The target is a bacterial polymerase beta nucleotidyltransferase domain-containing protein: MLTATDSAFTASSLREKAQPVIAEATRLLVAEFQPEQVWLFGSYAWGEPTEDSDLDLLVLVRDAEATSIQHVRQARRCLRSIDMAKDVLLQSKASFDRYKDVRASMSHQIAREGVLMYGGE

The starting nanobody, numbered sequentially along the chain: ELQLVESGGGLVQAGGSLTVSCAASGFDIRYSAMHWSRQAPGKERELVATIDFLGRITYADTVKGRFTISRDNAKNTLYLQMNSLKPEDTAMYYCARSWFNNLNNLYWGQGTQVTVSG

This is the structural model for those sequences.
Amino acid sequence: MLTATDSAFTASSLREKAQPVIAEATRLLVAEFQPEQVWLFGSYAWGEPTEDSDLDLLVLVRDAEATSIQHVRQARRCLRSIDMAKDVLLQSKASFDRYKDVRASMSHQIAREGVLMYGGE
Amino acid sequence: ELQLVESGGGLVQAGGSLTVSCAASGFDIRYSAMHWSRQAPGKERELVATIDFLGRITYADTVKGRFTISRDNAKNTLYLQMNSLKPEDTAMYYCARSWFNNLNNLYWGQGTQVTVSG
């Protein structure tokens, strides 16, 4: 019999089960893009994930030209072996830094509440 | 279910070496950030070494060059090899686990005592 804390218990279990997958996804993105940083955001970082939740990853690259539609497709292809629904974003580090102090921006929320998976701080 | 059990502490002479171990259960250390911290009498707990899930290692300046953190994924065990030990290294040594880089939610072992005489 489950209680009002069932969502928190389920979210904790899902987060623990996802850990090897998140780690492998990060490793693959780092190998593919040699990025400056990789961030985990969304429900796996700051919320309570459900079985329907996407794995949300942001890849920060040095070269703004490496954020095209072709590069997004490359990121999805390099993660094709990852058995989770996923949302992978690419952005230049410069663009991220420009918007991270803009309170309404996604960059602001990620910088404050995300999990830095790779790269220097 | 999550457990961290440190062992291998003891009394050692200054200049000597000692390896402490941390056996983990209830999770796979391969995909976690694992830490060694220490607490000397009357002092605050100090982070000594970290190895993250990508194999990146960080040391405190006070131990850099003398201590080596490592892990054996098959045994699910974390190690700290301590060389050139000094009396200042005397402390209770704690193993800890964090979910990736989230240092706000550490799970701690019970510790193993290292005493350096001389």
């Amino acid at each position: 019999m489950l209680t009002a804390t069932d969502s928190a218990f389920t979210a904790s279990s899902l987060r623990e089960k996802a850990q090897p997958v998140i780690a492998e996804a990060t490793r693959l993105l780092v190998a593919e893009f040699q990025p400056e940083q990789v961030w985990l955001f969304g429900s796996y970082a700051w919320g309570e994930p459900t079985e329907d939740s996407d794995l949300d990853l942001l890849v920060l690259v040095r070269d703004a030209e490496a954020t095209s539609i072709q590069h997004v497709r490359q990121a999805r292809r390099c993660l094709r072996s990852i058995d989770m629904a996923k949302d992978v974003l690419l952005q230049s580090k410069a663009s991220f830094d420009r918007y991270k102090d803009v309170r309404a921006s996604m960059s602001h929320q990620i910088a404050r509440e995300g999990v830095l998976m790779y790269g220097g701080e | 279910e999550l457990q961290l059990v440190e062992s291998g502490g003891g009394l050692v002479q200054a200049g000597g070496s000692l390896t402490v171990s941390c056996a983990a259960s209830g999770f796979d250390i391969r995909y976690s950030a694992m830490h060694w911290s220490r607490q000397a009498p009357g002092k605050e707990r100090e982070l000594v070494a970290t190895i993250d899930f990508l194999g990146r290692i960080t040391y405190a300046d006070t131990v850099k060059g003398r201590f080596t953190i490592s892990r054996d994924n098959a045994k699910n065990t974390l190690y700290l090899q301590m060389n050139s030990l000094k009396p200042e290294d005397t402390a209770m040594y704690y193993c800890a686990r964090s979910w990736f880089n989230n240092l706000n939610n550490l799970y701690w072992g019970q510790g193993t005592q290292v005493t350096v005489s001389g």

All structures and binding effects here were predicted computationally, not measured.

The first design put methionine, asparagine and histidine in place of the binder's Tyr31, Ser32 and Arg97. Tyr31 had rested on target Gln19, Pro20 and Ala23, Ser32 had grazed Gln19, and Arg97 had salt-bridged Glu16 and hydrogen-bonded Gln19. Binding-wise, the variant was predicted to be badly impaired. No reliable pose emerged, but histidine, shorter and mostly neutral, probably could not keep the salt bridge.

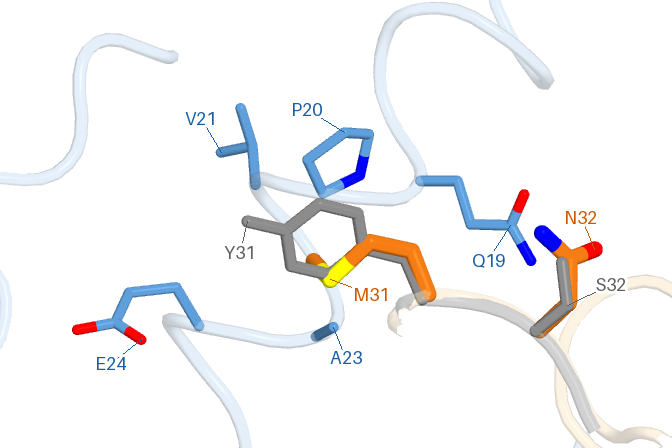
Methionine at 31 and asparagine at 32, overlaid on the parent's pose near target Gln19 and Pro20 (old side chains gray, new orange, target blue). In every panel, a dashed line is a polar contact in that particular model; the discussion ignores those that don't recur across predictions.

Next, isoleucine, glycine and leucine replaced Tyr31, Phe100 and Asn101. Phe100 had nestled among target Gln19, Ile22, Ala23 and Met117, while Asn101 had hydrogen-bonded the Leu116 backbone. The change seemed to hurt predicted binding. The pose was uncertain, though losing the phenyl ring plausibly left a hydrophobic gap.

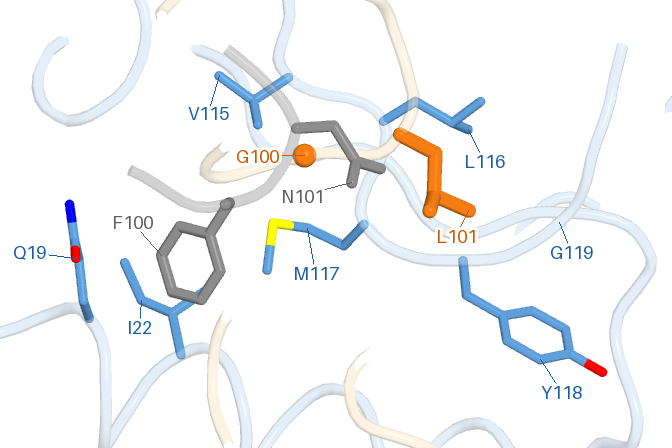
Glycine at 100 and leucine at 101, near target Ile22, Leu116 and Met117.

Methionine in place of Arg56, which had brushed target Tyr118, came with phenylalanine in place of Asn101. In terms of modelled binding, this was a step backward from the parent. With no dependable pose, the contacts offered no explanation.

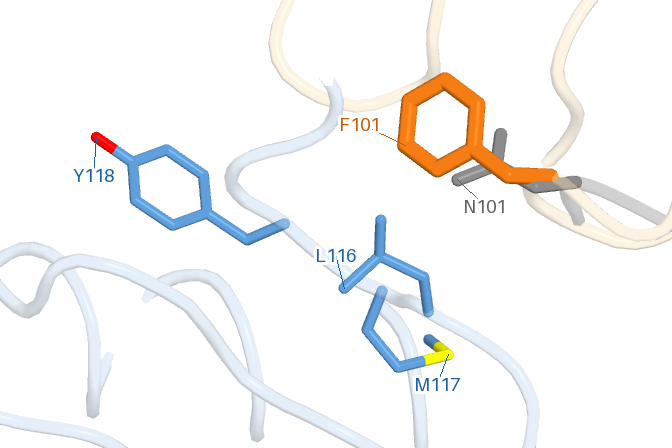
Phenylalanine at 101, beside target Leu116, Met117 and Tyr118.

Glutamine then replaced both Ser32 and Trp99, and valine replaced Leu54. Trp99 had lain against target Arg15, Gln19 and Ile22, and Leu54 against Tyr118. The predicted outcome was a steep decline in binding. The variant could not be placed confidently, perhaps because glutamine lacks the indole's broad packing surface.

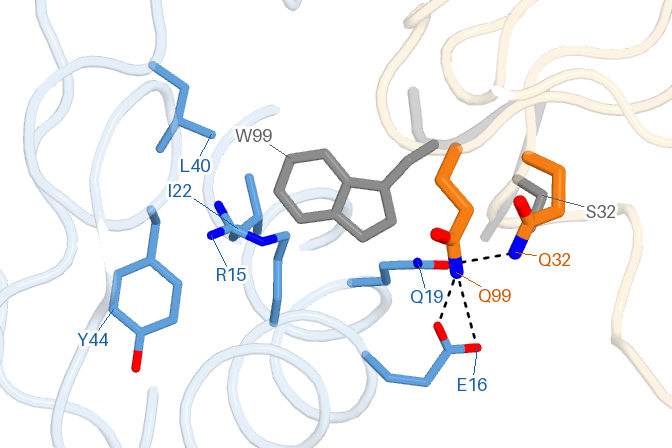
Glutamines at 99 and 32, with target Arg15, Gln19 and Ile22.

Threonine in place of Phe100, the ring between the target's helix and Met117, was tried alone. In this binder, it severely impaired computed binding and left no clear pose. A small polar side chain presumably could not fill that largely hydrophobic site.

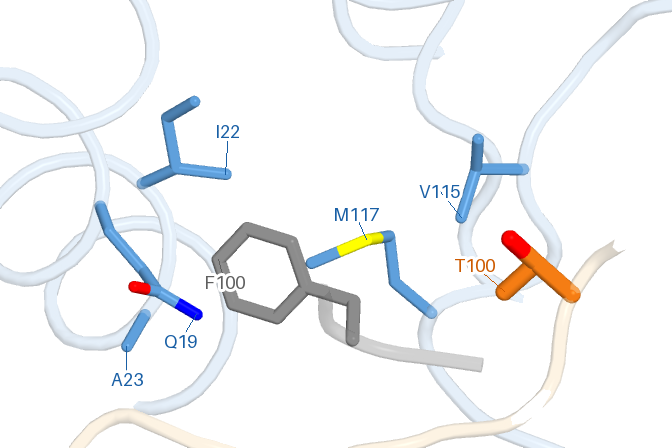
Threonine at 100, overlaid on the parent's pose near target Ile22 and Met117.

Another design had arginine in place of Leu54 and proline in place of Asn101, the partners of target Tyr118 and Leu116. Introducing them sharply lowered predicted affinity. The pose was unresolved; proline may have distorted CDR3, or arginine may have suited a nonpolar contact poorly.

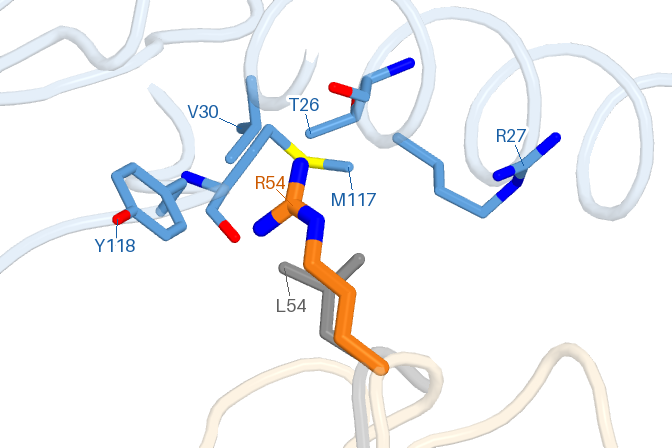
Arginine at 54, overlaid on the parent's pose near target Arg27, Val30 and Tyr118.

Tyrosines replaced both the salt-bridging Arg97 and Phe100, the ring against target Ile22. Binding was predicted to be far weaker, with no convincing pose. Tyrosine cannot supply arginine's charge, and its hydroxyl may have been awkward to bury at 100.

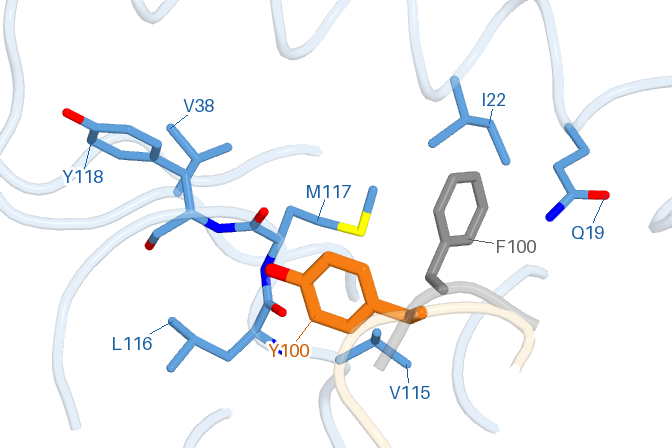
Tyrosine at 100, overlaid on the parent's pose near target Ile22 and Met117.

Glutamate went in place of Asp52, a CDR2 residue without lasting target contact. The change seemed to help predicted binding, and this design became the parent. Glu52 made no steady contact either, but binder Trp99 gained a hydrogen bond to the target's Arg15 backbone, and binder Asn102 settled against target Val115. Any benefit was therefore probably indirect.

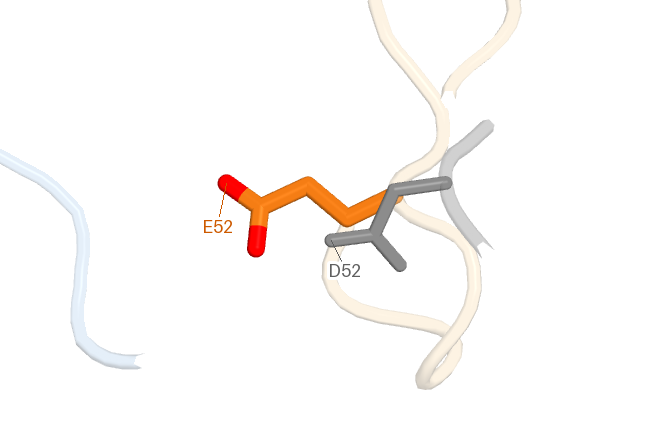
Glutamate at 52, with no target residue close enough to draw.

Glycines then replaced Ser32 and Trp99, with isoleucine in place of Leu54. In this parent, Trp99 also reached target Leu40, and Leu54 reached target Arg27. For computed binding, this was a long step backward. No trustworthy pose remained, and the glycines likely both emptied the tryptophan's site and loosened the loops.

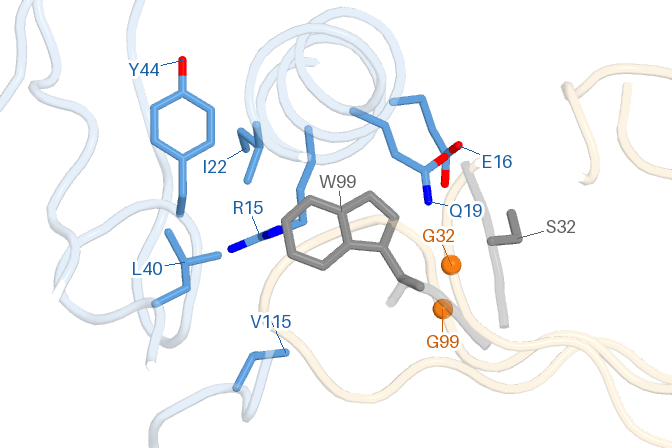
Glycines at 99 and 32, overlaid on the parent's pose near target Arg15, Gln19 and Leu40.

A single substitution put glutamate in place of Phe100, still seated against target Ile22 and Met117. The result was a large drop in predicted binding. The pose was uncertain, but burying a carboxylate among those hydrophobic side chains would probably be costly.

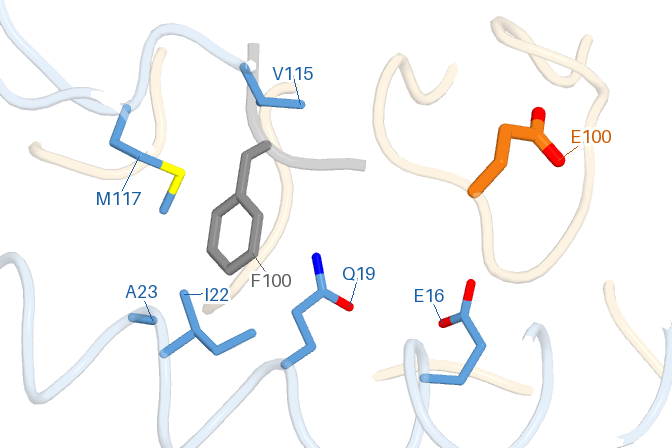
Glutamate at 100, overlaid on the parent's pose near target Ile22 and Met117.

Serine replaced Arg56, which had skimmed target Gly119 and Gly120, and glutamine replaced Arg97, the partner of target Glu16. Together they greatly impaired modelled binding and gave no firm pose. Glutamine can hydrogen-bond but is uncharged, again suggesting that the salt bridge mattered.

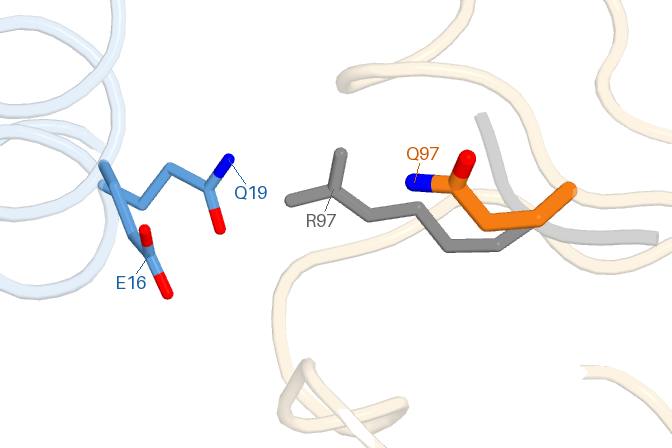
Glutamine at 97, near target Glu16 and Gln19.

Isoleucine in place of Arg56 was paired with serine in place of Asn101, which had bonded to the target's Leu116 backbone. Introducing these lowered expected affinity. Ser101 kept that bond and Ile56 leaned on target Tyr118, but binder Asn102 lost touch with target Val115. That loss, or the missing arginine, may have outweighed the new packing.

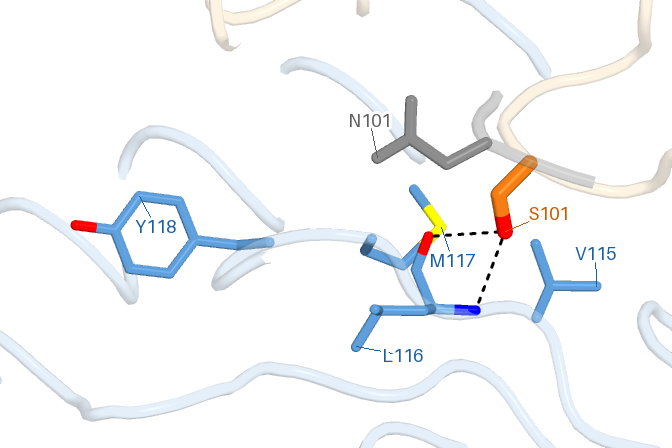
Serine at 101, beside target Val115 and Leu116.

Leucines next replaced Tyr31, on the target's helix, and Asn101, at its strand, while arginine replaced Asn104, which had no stable contact. Binding-wise, this variant was predicted to be much improved, and it became the parent.

Leu31 kept the backbone hydrogen bond to target Gln19 and touched Pro20. Leu101 both packed against target Leu116 and paired with it backbone to backbone. Arg104 lay along target Glu113 and hydrogen-bonded the backbones of Glu113 and Gly114. Elsewhere, binder Glu52 now met target Tyr118 and bonded to the Gly119 and Gly120 backbones, although binder Phe53 lost target Met117. A firmer grip along this strand and its flanks likely explained the gain, but no single substitution can be credited.

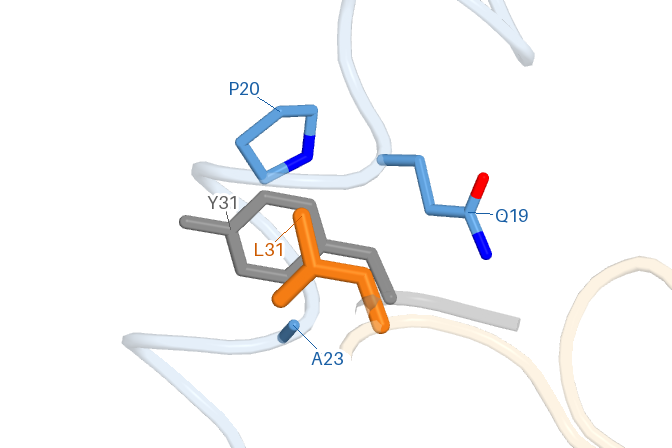
Leucine at 31, near target Gln19, Pro20 and Ala23.

Aspartate, tryptophan and glycine then replaced Glu52, Arg56 and Arg104. All had hydrogen-bonded the target's backbone, Arg56 at Gly120. The outcome for predicted binding was a severe decline. The pose was unclear, but aspartate's shorter reach, tryptophan's bulk and glycine's missing side chain could each have broken those bonds.

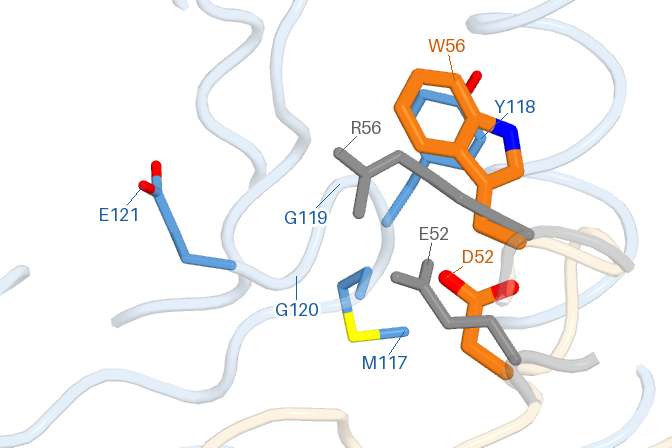
Tryptophan at 56 and aspartate at 52, overlaid on the parent's pose near target Tyr118 through Glu121.

Alanine went in place of Trp99, which by now touched target Arg15, Gln19, Ile22, Leu40 and Val115. On its own, it drastically weakened computed binding. No credible pose was found, presumably because a methyl group replaces neither the indole's packing nor its hydrogen bond.

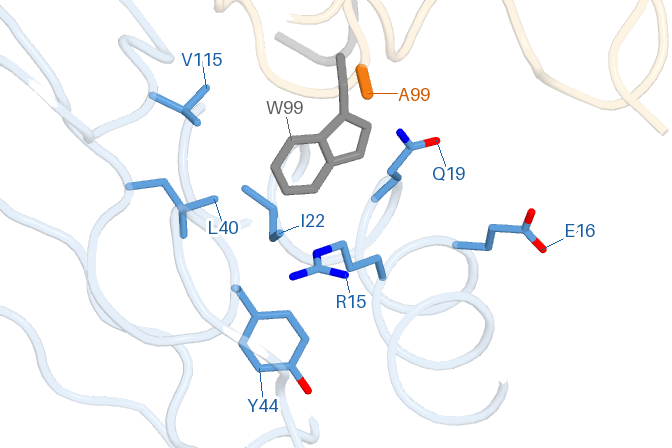
Alanine at 99, with target Arg15, Ile22, Leu40 and Val115.

Tyrosine returned in place of Leu31, beside target Pro20, with valine in place of the noncontacting Met34 and proline in place of Arg104, the partner of target Glu113. Introducing them cut predicted affinity steeply and left the pose in doubt. Since earlier parents had accommodated Tyr31, a stiffened CDR3 without its arginine or a disturbed core at 34 seemed likelier causes.

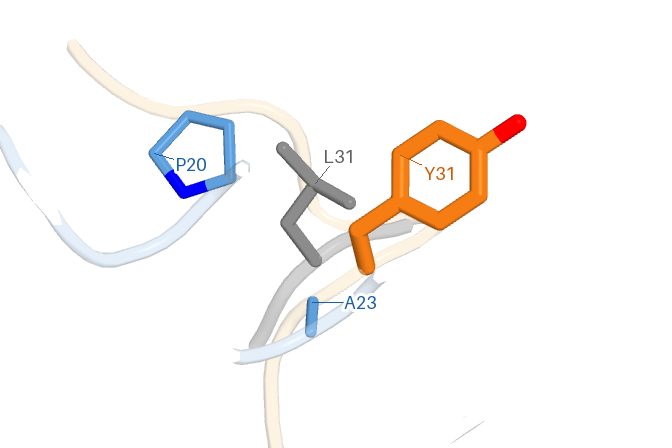
Tyrosine at 31, overlaid on the parent's pose near target Pro20 and Ala23.

Tyrosine alone was tried in place of Trp99, whose ring spanned the target's helix and strand residues. Modelled binding was impaired. Tyr99 kept the hydrogen bond to target Arg15 and the packing with Arg15 and Gln19, but lost Ile22, Leu40 and Val115, while binder Leu101 picked up target Tyr118. The smaller ring apparently did only part of tryptophan's job.

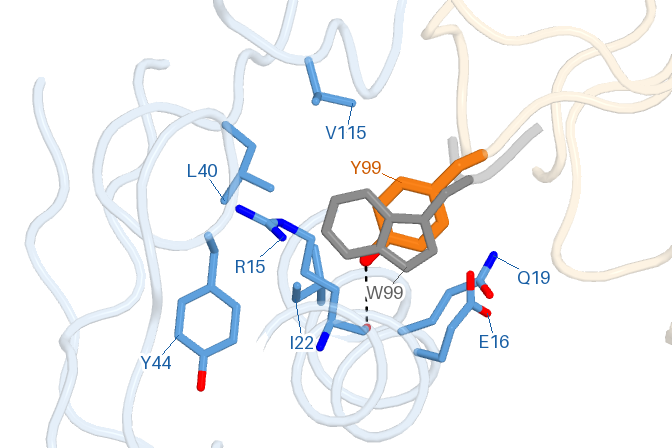
Tyrosine at 99, with target Arg15, Gln19, Ile22 and Leu40.

Tyrosines replaced Trp99 and Leu54, the latter lying against target Arg27, Val30 and Tyr118, and histidine replaced the salt-bridging Arg97. The combination seemed to hurt predicted binding badly. No pose was reliable, but lost charge or crowding at 54 may have compounded the smaller ring's cost.

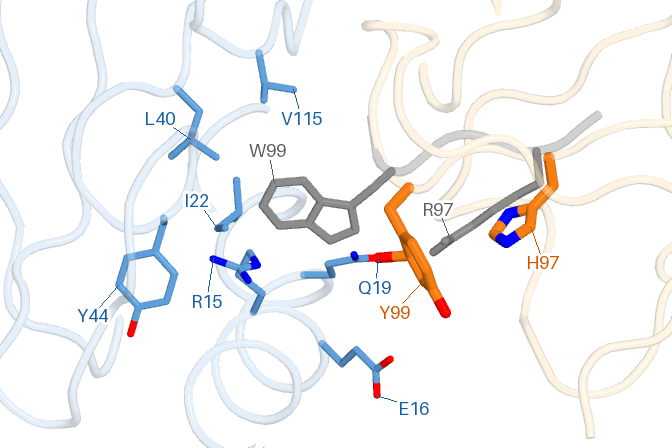
Tyrosine at 99 and histidine at 97, near target Arg15, Glu16 and Gln19.

Phenylalanine replaced Ile29, which had no persistent target contact, and aspartate replaced Asn102, which had rested on target Val115. In terms of predicted binding, this improved on the parent, and both substitutions were kept. Asp102 retained that packing and added a salt bridge to target Arg15, while binder Leu31 gained target Ala23. Phe29 stayed off the interface. The new charge pair was the likeliest reason, though Phe29 may have helped shape CDR1.

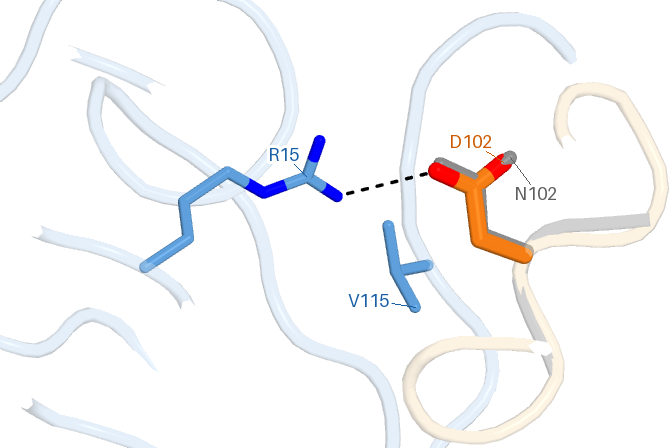
Aspartate at 102, with target Arg15 and Val115.

That design was the best overall, with a confidently modelled interface and far better predicted binding than the start. It carried Phe29, Leu31, Glu52, Leu101, Asp102 and Arg104: ELQLVESGGGLVQAGGSLTVSCAASGFDFRLSAMHWSRQAPGKERELVATIEFLGRITYADTVKGRFTISRDNAKNTLYLQMNSLKPEDTAMYYCARSWFLDLRNLYWGQGTQVTVSG

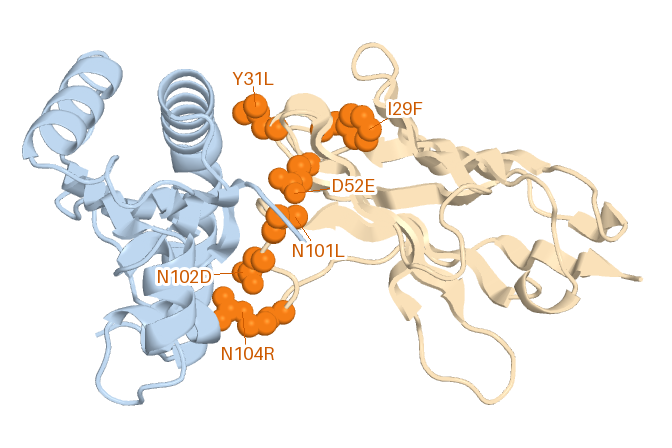
The final complex, target pale blue and binder pale orange, with side chains changed from the start as orange spheres.

For this target, the predictions favored large aromatics in CDR3, with binder Trp99 and Phe100 covering the hydrophobic patch around target Ile22. Single substitutions supported both. Around them, on evidence from combined changes, they favored complementary charges (binder Arg97 for target Glu16, binder Asp102 for target Arg15), leucines at binder positions 31, 54 and 101, and long polar side chains able to reach the target's backbone (Glu52, Arg56 and Arg104). They argued against shrinking 99, making 100 small or polar, removing the charge at 97, and putting glycine or proline at the CDR3 contact positions.